# Tuning a nanobody against an alpha-L-rhamnosidase C-terminal domain

The starting design is a nanobody whose CDR2 and CDR3 loops rest against the strands of its target, an alpha-L-rhamnosidase C-terminal domain-containing protein from Companilactobacillus kimchii. All structures and binding effects here are computed; none has been measured.

Target sequence: MVENIGGLSPIDPGYRKFKVVIPNDSRFSSSKLNYQSSNGLIKVNWKRVADKLMVQIHVPFNTTAQLIIKRKIKELGSGDYEFNV

Starting nanobody: QVQLVESGGGLVQAGGSLRLSCAASGRGFSDYGFGWFRQAQGKEREFVATIGILGRKLYYTNSVKGRFTISRDDATNTVYLQMNSLKPEDTAIYYCAAYTASGIVRVSDPRLYDYWGQGTQVTVSS

Here is the predicted structure of the unmutated complex.
Amino acid sequence: MVENIGGLSPIDPGYRKFKVVIPNDSRFSSSKLNYQSSNGLIKVNWKRVADKLMVQIHVPFNTTAQLIIKRKIKELGSGDYEFNV
Amino acid sequence: QVQLVESGGGLVQAGGSLRLSCAASGRGFSDYGFGWFRQAQGKEREFVATIGILGRKLYYTNSVKGRFTISRDDATNTVYLQMNSLKPEDTAIYYCAAYTASGIVRVSDPRLYDYWGQGTQVTVSS
Repeated sequence: MVENIGGLSPIDPGYRKFKVVIPNDSRFSSSKLNYQSSNGLIKVNWKRVADKLMVQIHVPFNTTAQLIIKRKIKELGSGDYEFNV
Repeated sequence: QVQLVESGGGLVQAGGSLRLSCAASGRGFSDYGFGWFRQAQGKEREFVATIGILGRKLYYTNSVKGRFTISRDDATNTVYLQMNSLKPEDTAIYYCAAYTASGIVRVSDPRLYDYWGQGTQVTVSS
């Protein structure tokens, strides 16, 4: 399945590996996504603050997130992450 | 640039409480995430707690959940760690640290925090 911008989708069954697409336009001011997968709770939260998009992601234990930002790909192991775009 | 100075450490009996303070000086206090890390003698520096950049998000290592509370006071540019029900294994040097979100920061990874205080010793006797 091909992800669109700003979405969450599985790469492996049960979201053992999943894709997160962070939006790169100004049409959205915030998002809060909590998705209970069979492999744990995935959290993807972001909010536009001033001229930046502040993002928080929780990657469940023993899962991997493929993060897509402005056509760049980053792989994140389990844990809690914060960054701006 | 932010400079961090910890205080409030000391000797306390098991079961007791301490409150650590981290005074931040410099511009942009609200632009930083702040964390507490600790290092026991002979061990690696480990994550304790972080109060994140995105609002009131609080992160704790499992061994301190329910006992430690991190907070911040933007009026005084100060970060606190309230430590209750202290145990001998909490004995360590406690460091205050700060990051900006210019890169991707895993909040439990000390290598991704850009600014550090000098540390304050906490000793918990049995």

Numbering runs sequentially along each chain rather than following an antibody scheme. In the binder's CDR3, A101, V105 and V107 form backbone-to-backbone hydrogen bonds with target N84, E82 and D80, respectively. In CDR2, I53 and L54 cover target M54. Binder Y59 and Y99 both hydrogen-bond to target E82.

Each round mutates the baseline, meaning the best nanobody so far.

## Round 1

Binder G52 grazes target E82, A101 contacts target F83 and N84, and R106 lies on target Y81 while bonding to the S78 backbone. What do G52V, A101P and R106N do together?

Result: They are predicted to be strongly deleterious, with no reliable binding pose. Proline lacks a backbone NH and might disturb the pairing with target N84, but the mutations cannot be judged separately.

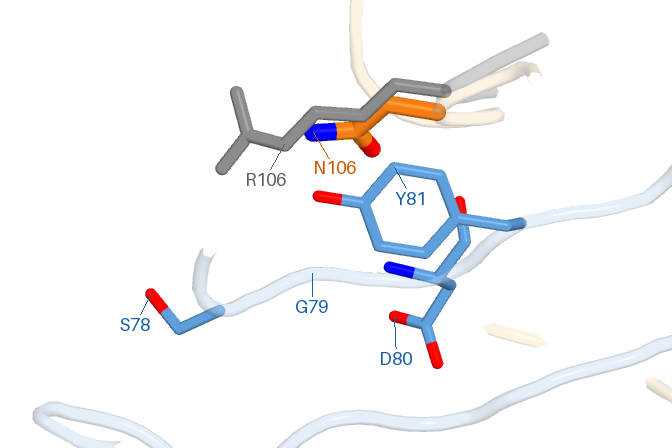
R106N is shown near target S78, G79, D80 and Y81, with the old side chain gray, the new one orange and target residues blue. Here and below, any dashes link polar atoms that lie close in one sampled model; only those that persist from model to model count as bonds in the text.

## Round 2

Binder I53 rests on target M54 and A101 on target F83, while S102 skims target N84. How do I53F, A101M and S102D fare?

Result: The trio is expected to hurt badly, and no convincing complex emerges. All three side chains grow, so crowding is plausible.

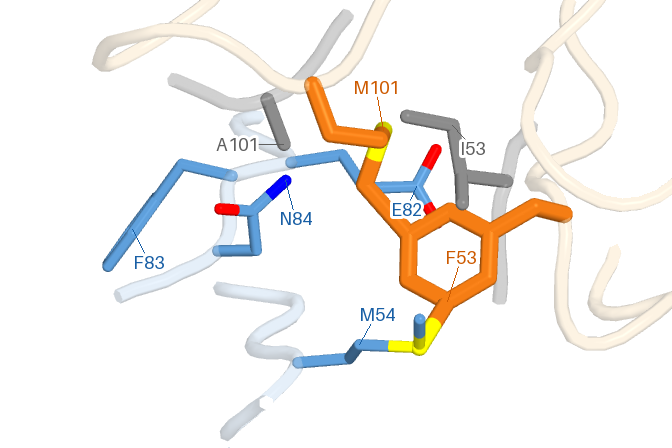
A101M and I53F appear with target M54, E82, F83 and N84.

## Round 3

Binder L54 sits against target K47 and M54. What happens when L54F puts an aromatic ring there?

Result: L54F is predicted to improve binding and joins the baseline. The ring keeps both contacts and adds target Q56 and E82. Broader coverage of these long side chains probably outweighs two losses: binder Y99's packing on target E82 and binder A101's backbone pairing with target N84.

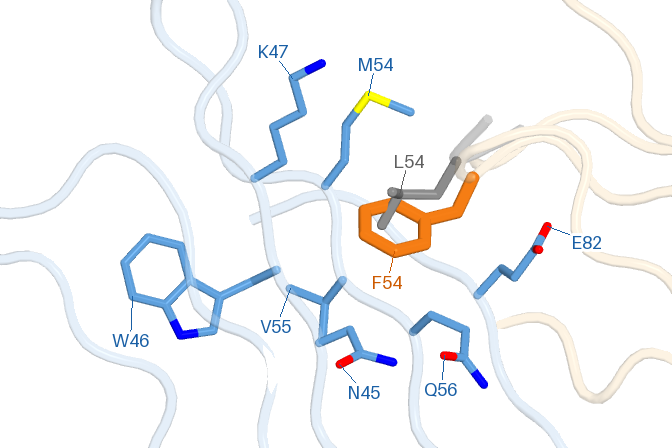
L54F is shown among target N45, W46, K47, M54, V55, Q56 and E82.

## Round 4

The small binder residue A101 lies against target F83. What does the long, charged side chain of A101R do?

Result: The predicted effect is strongly negative. Arginine contacts target N84 instead of F83, suggesting that a compact, nonpolar group fits better beside that ring.

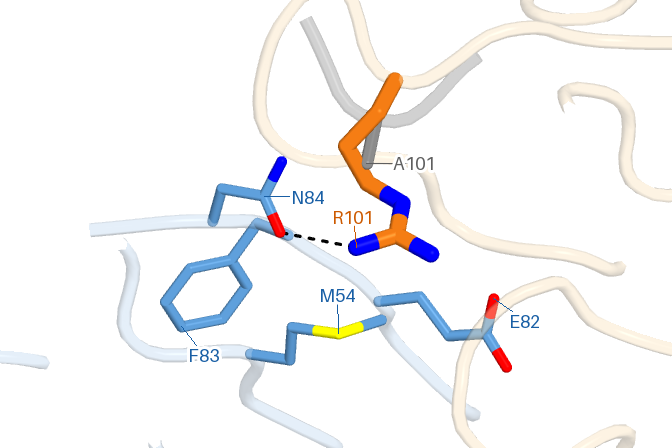
A101R appears beside target M54, E82, F83 and N84.

## Round 5

The backbones of binder I53 and V107 bond to target E82 and D80, respectively, and A101 touches target F83. What follows from I53T, A101N and V107P?

Result: They are predicted to impair binding severely, leaving no trustworthy pose. One possible cause is that proline cannot donate a backbone hydrogen bond to the target strand.

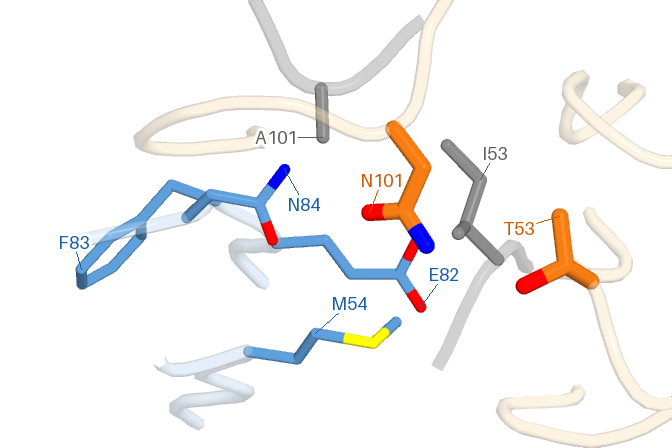
A101N and I53T are overlaid on the earlier design's pose, near target M54, E82, F83 and N84.

## Round 6

Besides its backbone bond, binder V107 nestles against target D80 and E82. What does V107H do alone?

Result: It is expected to hurt greatly, and the nanobody cannot be placed with confidence. A polar ring may fit poorly where valine, branched near its backbone, favors an extended strand.

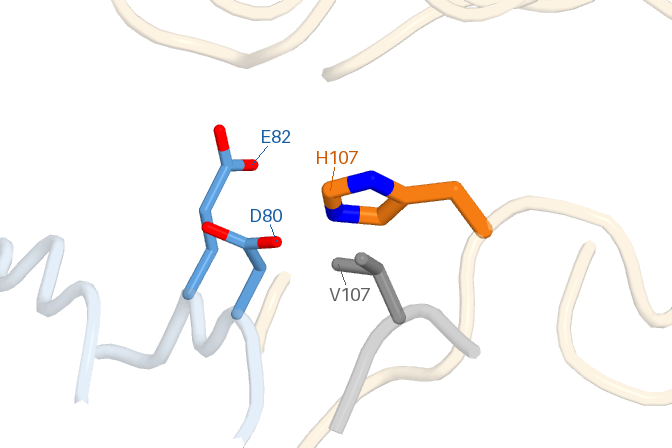
V107H is shown with target D80 and E82.

## Round 7

Binder G52 and G103 both brush target E82, and G103 also brushes target F83. What if G52N and G103A give them side chains?

Result: The pair is predicted to diminish binding sharply, with no dependable pose. Glycine allows tight spacing and unusual backbone angles, which one of these sites may need.

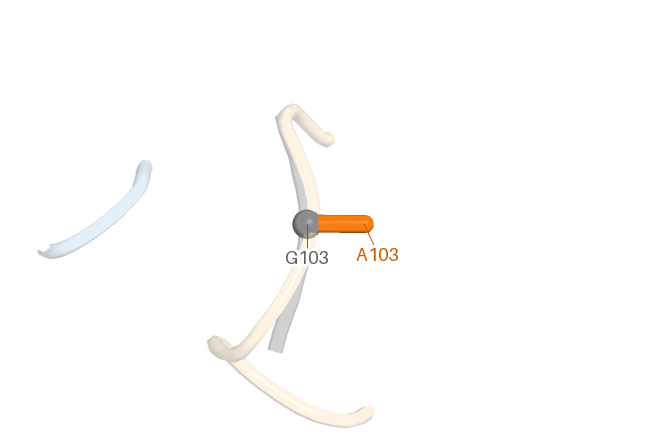
G103A is shown with no target residue near enough to draw.

## Round 8

Binder F54 covers target K47, M54, Q56 and E82; Y59 hydrogen-bonds to target E82; and I104 meets target K74, Y81 and F83. How do F54L, Y59R and I104L compare?

Result: The combination is predicted to be highly deleterious. Binder R59 gains a salt bridge to target D80 but loses E82, L54 covers less surface, and L104 trades target K74 for L76. The new charge pair apparently cannot offset the other changes.

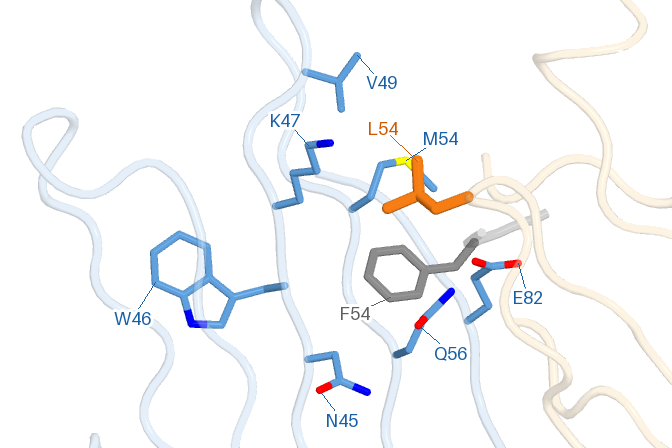
F54L appears among target N45, W46, K47, V49, M54, Q56 and E82.

## Round 9

Binder Y59 lies over target D80 and E82, while R106 engages target S78 and Y81. What comes of Y59W and R106K?

Result: The pair is predicted to be neutral and is not kept. Tryptophan reaches target Q56 and hydrogen-bonds to D80 instead of E82, while lysine reproduces arginine's contacts. Similar chemistry seems to do similar work at each site.

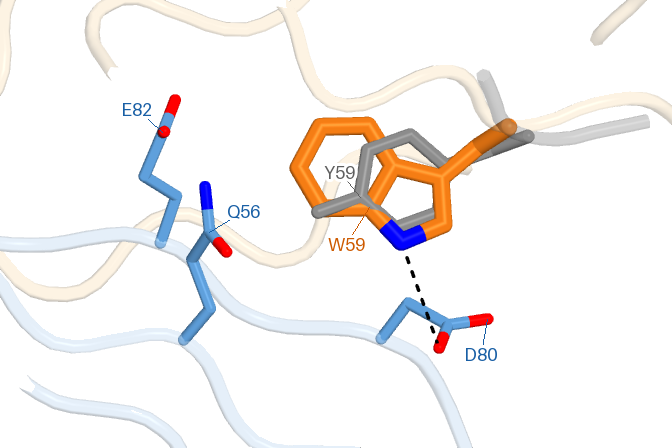
Y59W is shown beside target Q56, D80 and E82.

## Round 10

Binder Y59 and R106 still hold their original contacts, and G103 lightly touches target E82 and F83. What about Y59W with G103D and R106Q?

Result: The predicted effect is large and negative, with no credible pose. Since Y59W was tolerated in round 9, suspicion falls on the other two. Adding an acid and removing a positive charge may be unfavorable near target D80 and E82.

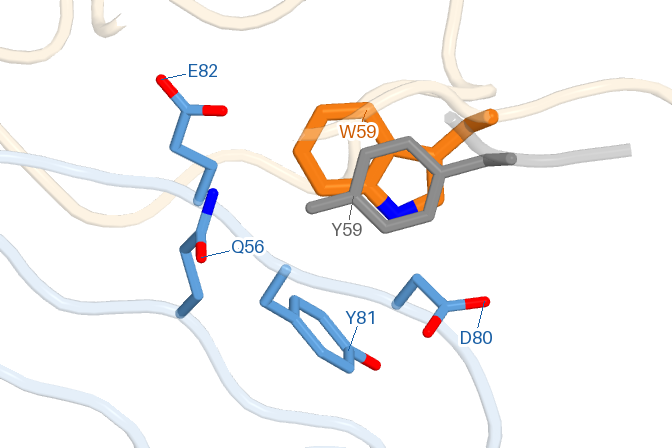
Y59W appears with target Q56, D80, Y81 and E82.

## Round 11

Binder G52 scarcely reaches target E82, whereas Y99 hydrogen-bonds to it. What do G52Y and Y99M change?

Result: They are expected to hurt severely, and the binding pose becomes uncertain. Methionine lacks tyrosine's hydroxyl, and a ring at binder position 52 may not fit; either could be responsible.

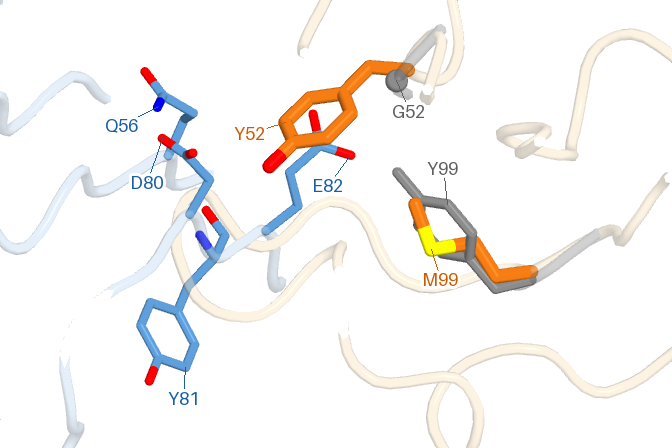
G52Y and Y99M are overlaid on the earlier design's pose, near target Q56, D80, Y81 and E82.

## Round 12

Binder K57 leans on target Q56, close to the like charge of target K43. How does the uncharged replacement K57Y perform?

Result: It is predicted to impair binding. Tyrosine removes the like-charge pairing, keeps target Q56 and adds N45, so the contacts do not explain the loss.

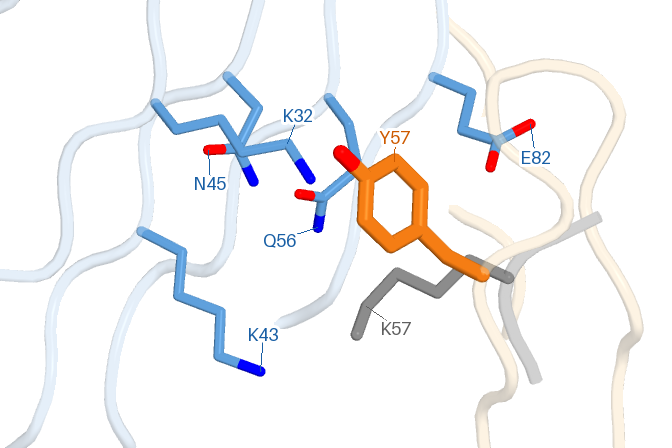
K57Y is shown with target K32, K43, N45, Q56 and E82.

## Round 13

Binder I53 bonds through its backbone to target E82, G103 skims target E82 and F83, and R106 contacts target S78 and Y81. What do I53L, G103T and R106K bring?

Result: They are predicted to boost binding, and all three enter the baseline. Binder L53 adds packing against target M54, and A101 regains its backbone pairing with target N84, while T103 and K106 keep their predecessors' contacts. The loops may sit more snugly, and binder position 103 evidently need not be glycine.

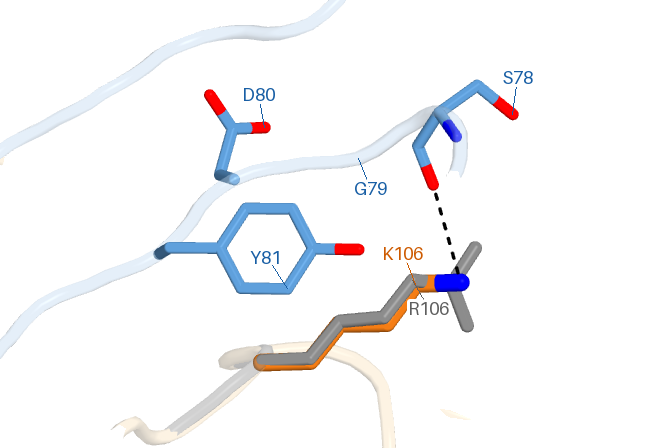
R106K appears beside target S78, G79, D80 and Y81.

## Round 14

Binder I104 rests on target K74, Y81 and F83, and V107 pairs with target D80. How much do I104L and V107I matter?

Result: Together they are predicted to diminish binding greatly. Binder L104 adds target L76 and I107 adds target E82, but F54 and V105 lose backbone hydrogen bonds to target E82, and L53 leaves target M54. The extra packing may come at the cost of loop alignment.

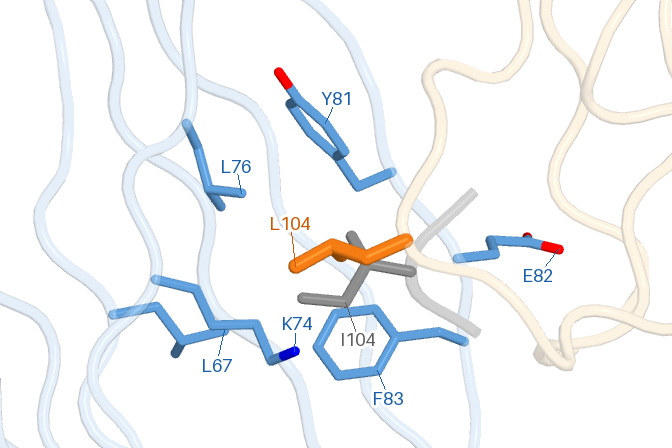
I104L is shown among target L67, K74, L76, Y81, E82 and F83.

## Round 15

Binder K106 bonds to the backbone of target S78 and lies along Y81. What does the reversal K106R do?

Result: It is predicted to be neutral, so lysine stays. Arginine makes the same contacts, which suggests that the gain in round 13 comes from I53L, G103T or both.

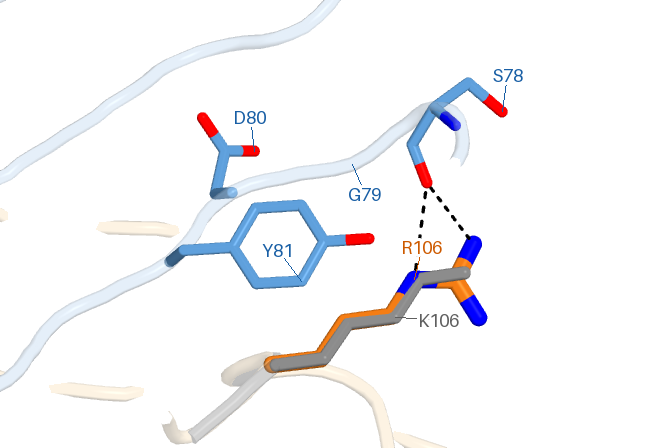
K106R appears with target S78, G79, D80 and Y81.

## Round 16

Binder G52 grazes target E82, L53 covers target M54, and I104 meets target K74, Y81 and F83. Where do G52H, L53I and I104V lead?

Result: The set is predicted to be very deleterious, yielding no reliable pose. Every variant replacing binder G52 shares this fate, which hints at limited room, although each carries other mutations too.

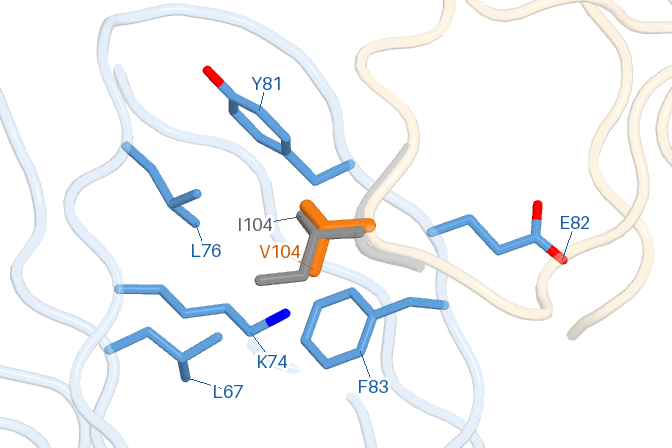
I104V is shown near target L67, K74, L76, Y81, E82 and F83.

## Round 17

Binder G55 makes only glancing contact with target K47, and V107 pairs with target D80. What is the effect of G55E with V107I?

Result: The pair is predicted to be beneficial and is kept. Binder E55 forms salt bridges with target K32 and K47, while I107 keeps its backbone bond and adds target E82. The charge pairing is a likely contributor, though it is not tested alone. Because V107I is tolerated here, I104L becomes the main suspect in round 14.

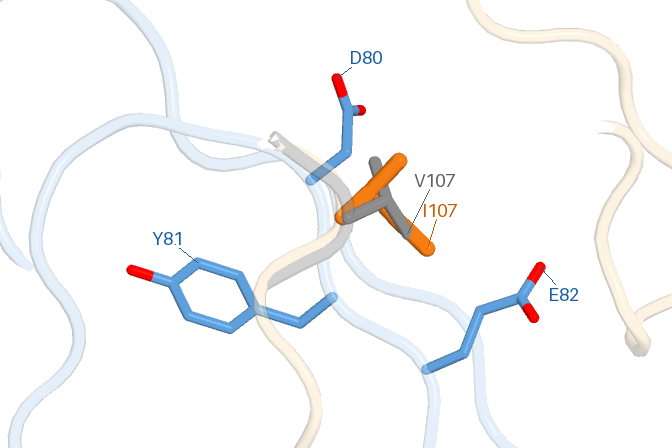
V107I appears beside target D80, Y81 and E82.

## The final design and what the target wants

The best design comes from round 17 and carries I53L, L54F, G55E, G103T, R106K and V107I. It is predicted to bind far better than the start, with a confidently modelled interface.

Final nanobody: QVQLVESGGGLVQAGGSLRLSCAASGRGFSDYGFGWFRQAQGKEREFVATIGLFERKLYYTNSVKGRFTISRDDATNTVYLQMNSLKPEDTAIYYCAAYTASTIVKISDPRLYDYWGQGTQVTVSS

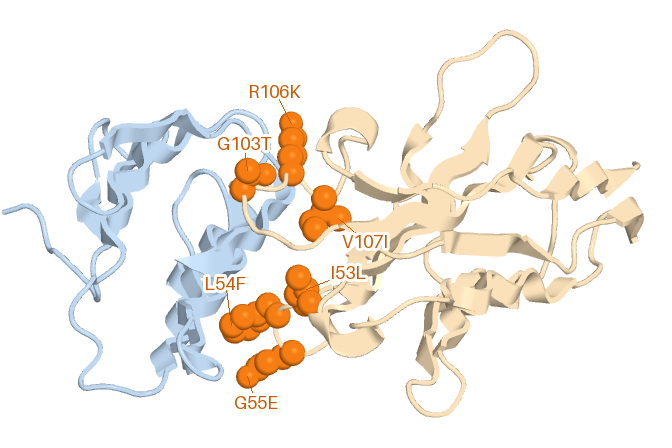
The whole final complex shows the target in pale blue and the binder in pale orange, with side chains that differ from the start as orange spheres.

The predictions favor a CDR3 that pairs its backbone with target D80, E82 and N84 through binder positions 107, 105 and 101. The preferred side chains are a small alanine at 101, isoleucine at 104, valine or isoleucine at 107, and a long, positive lysine or arginine at 106.

In CDR2, they favor an aliphatic residue at 53 and phenylalanine at 54 over target M54, and probably an acid at 55 facing target K32 and K47. Aromatic hydrogen-bond donors at binder positions 59 and 99 complement the target's acidic strand.

They argue against arginine at binder position 101, histidine at 107 and tyrosine at 57, each tested alone. On the weaker evidence of combined mutations, they also discourage replacing binder G52 or I104, or putting proline where the backbones pair. Added contacts appear most useful when the hydrogen bonds around target E82 stay intact.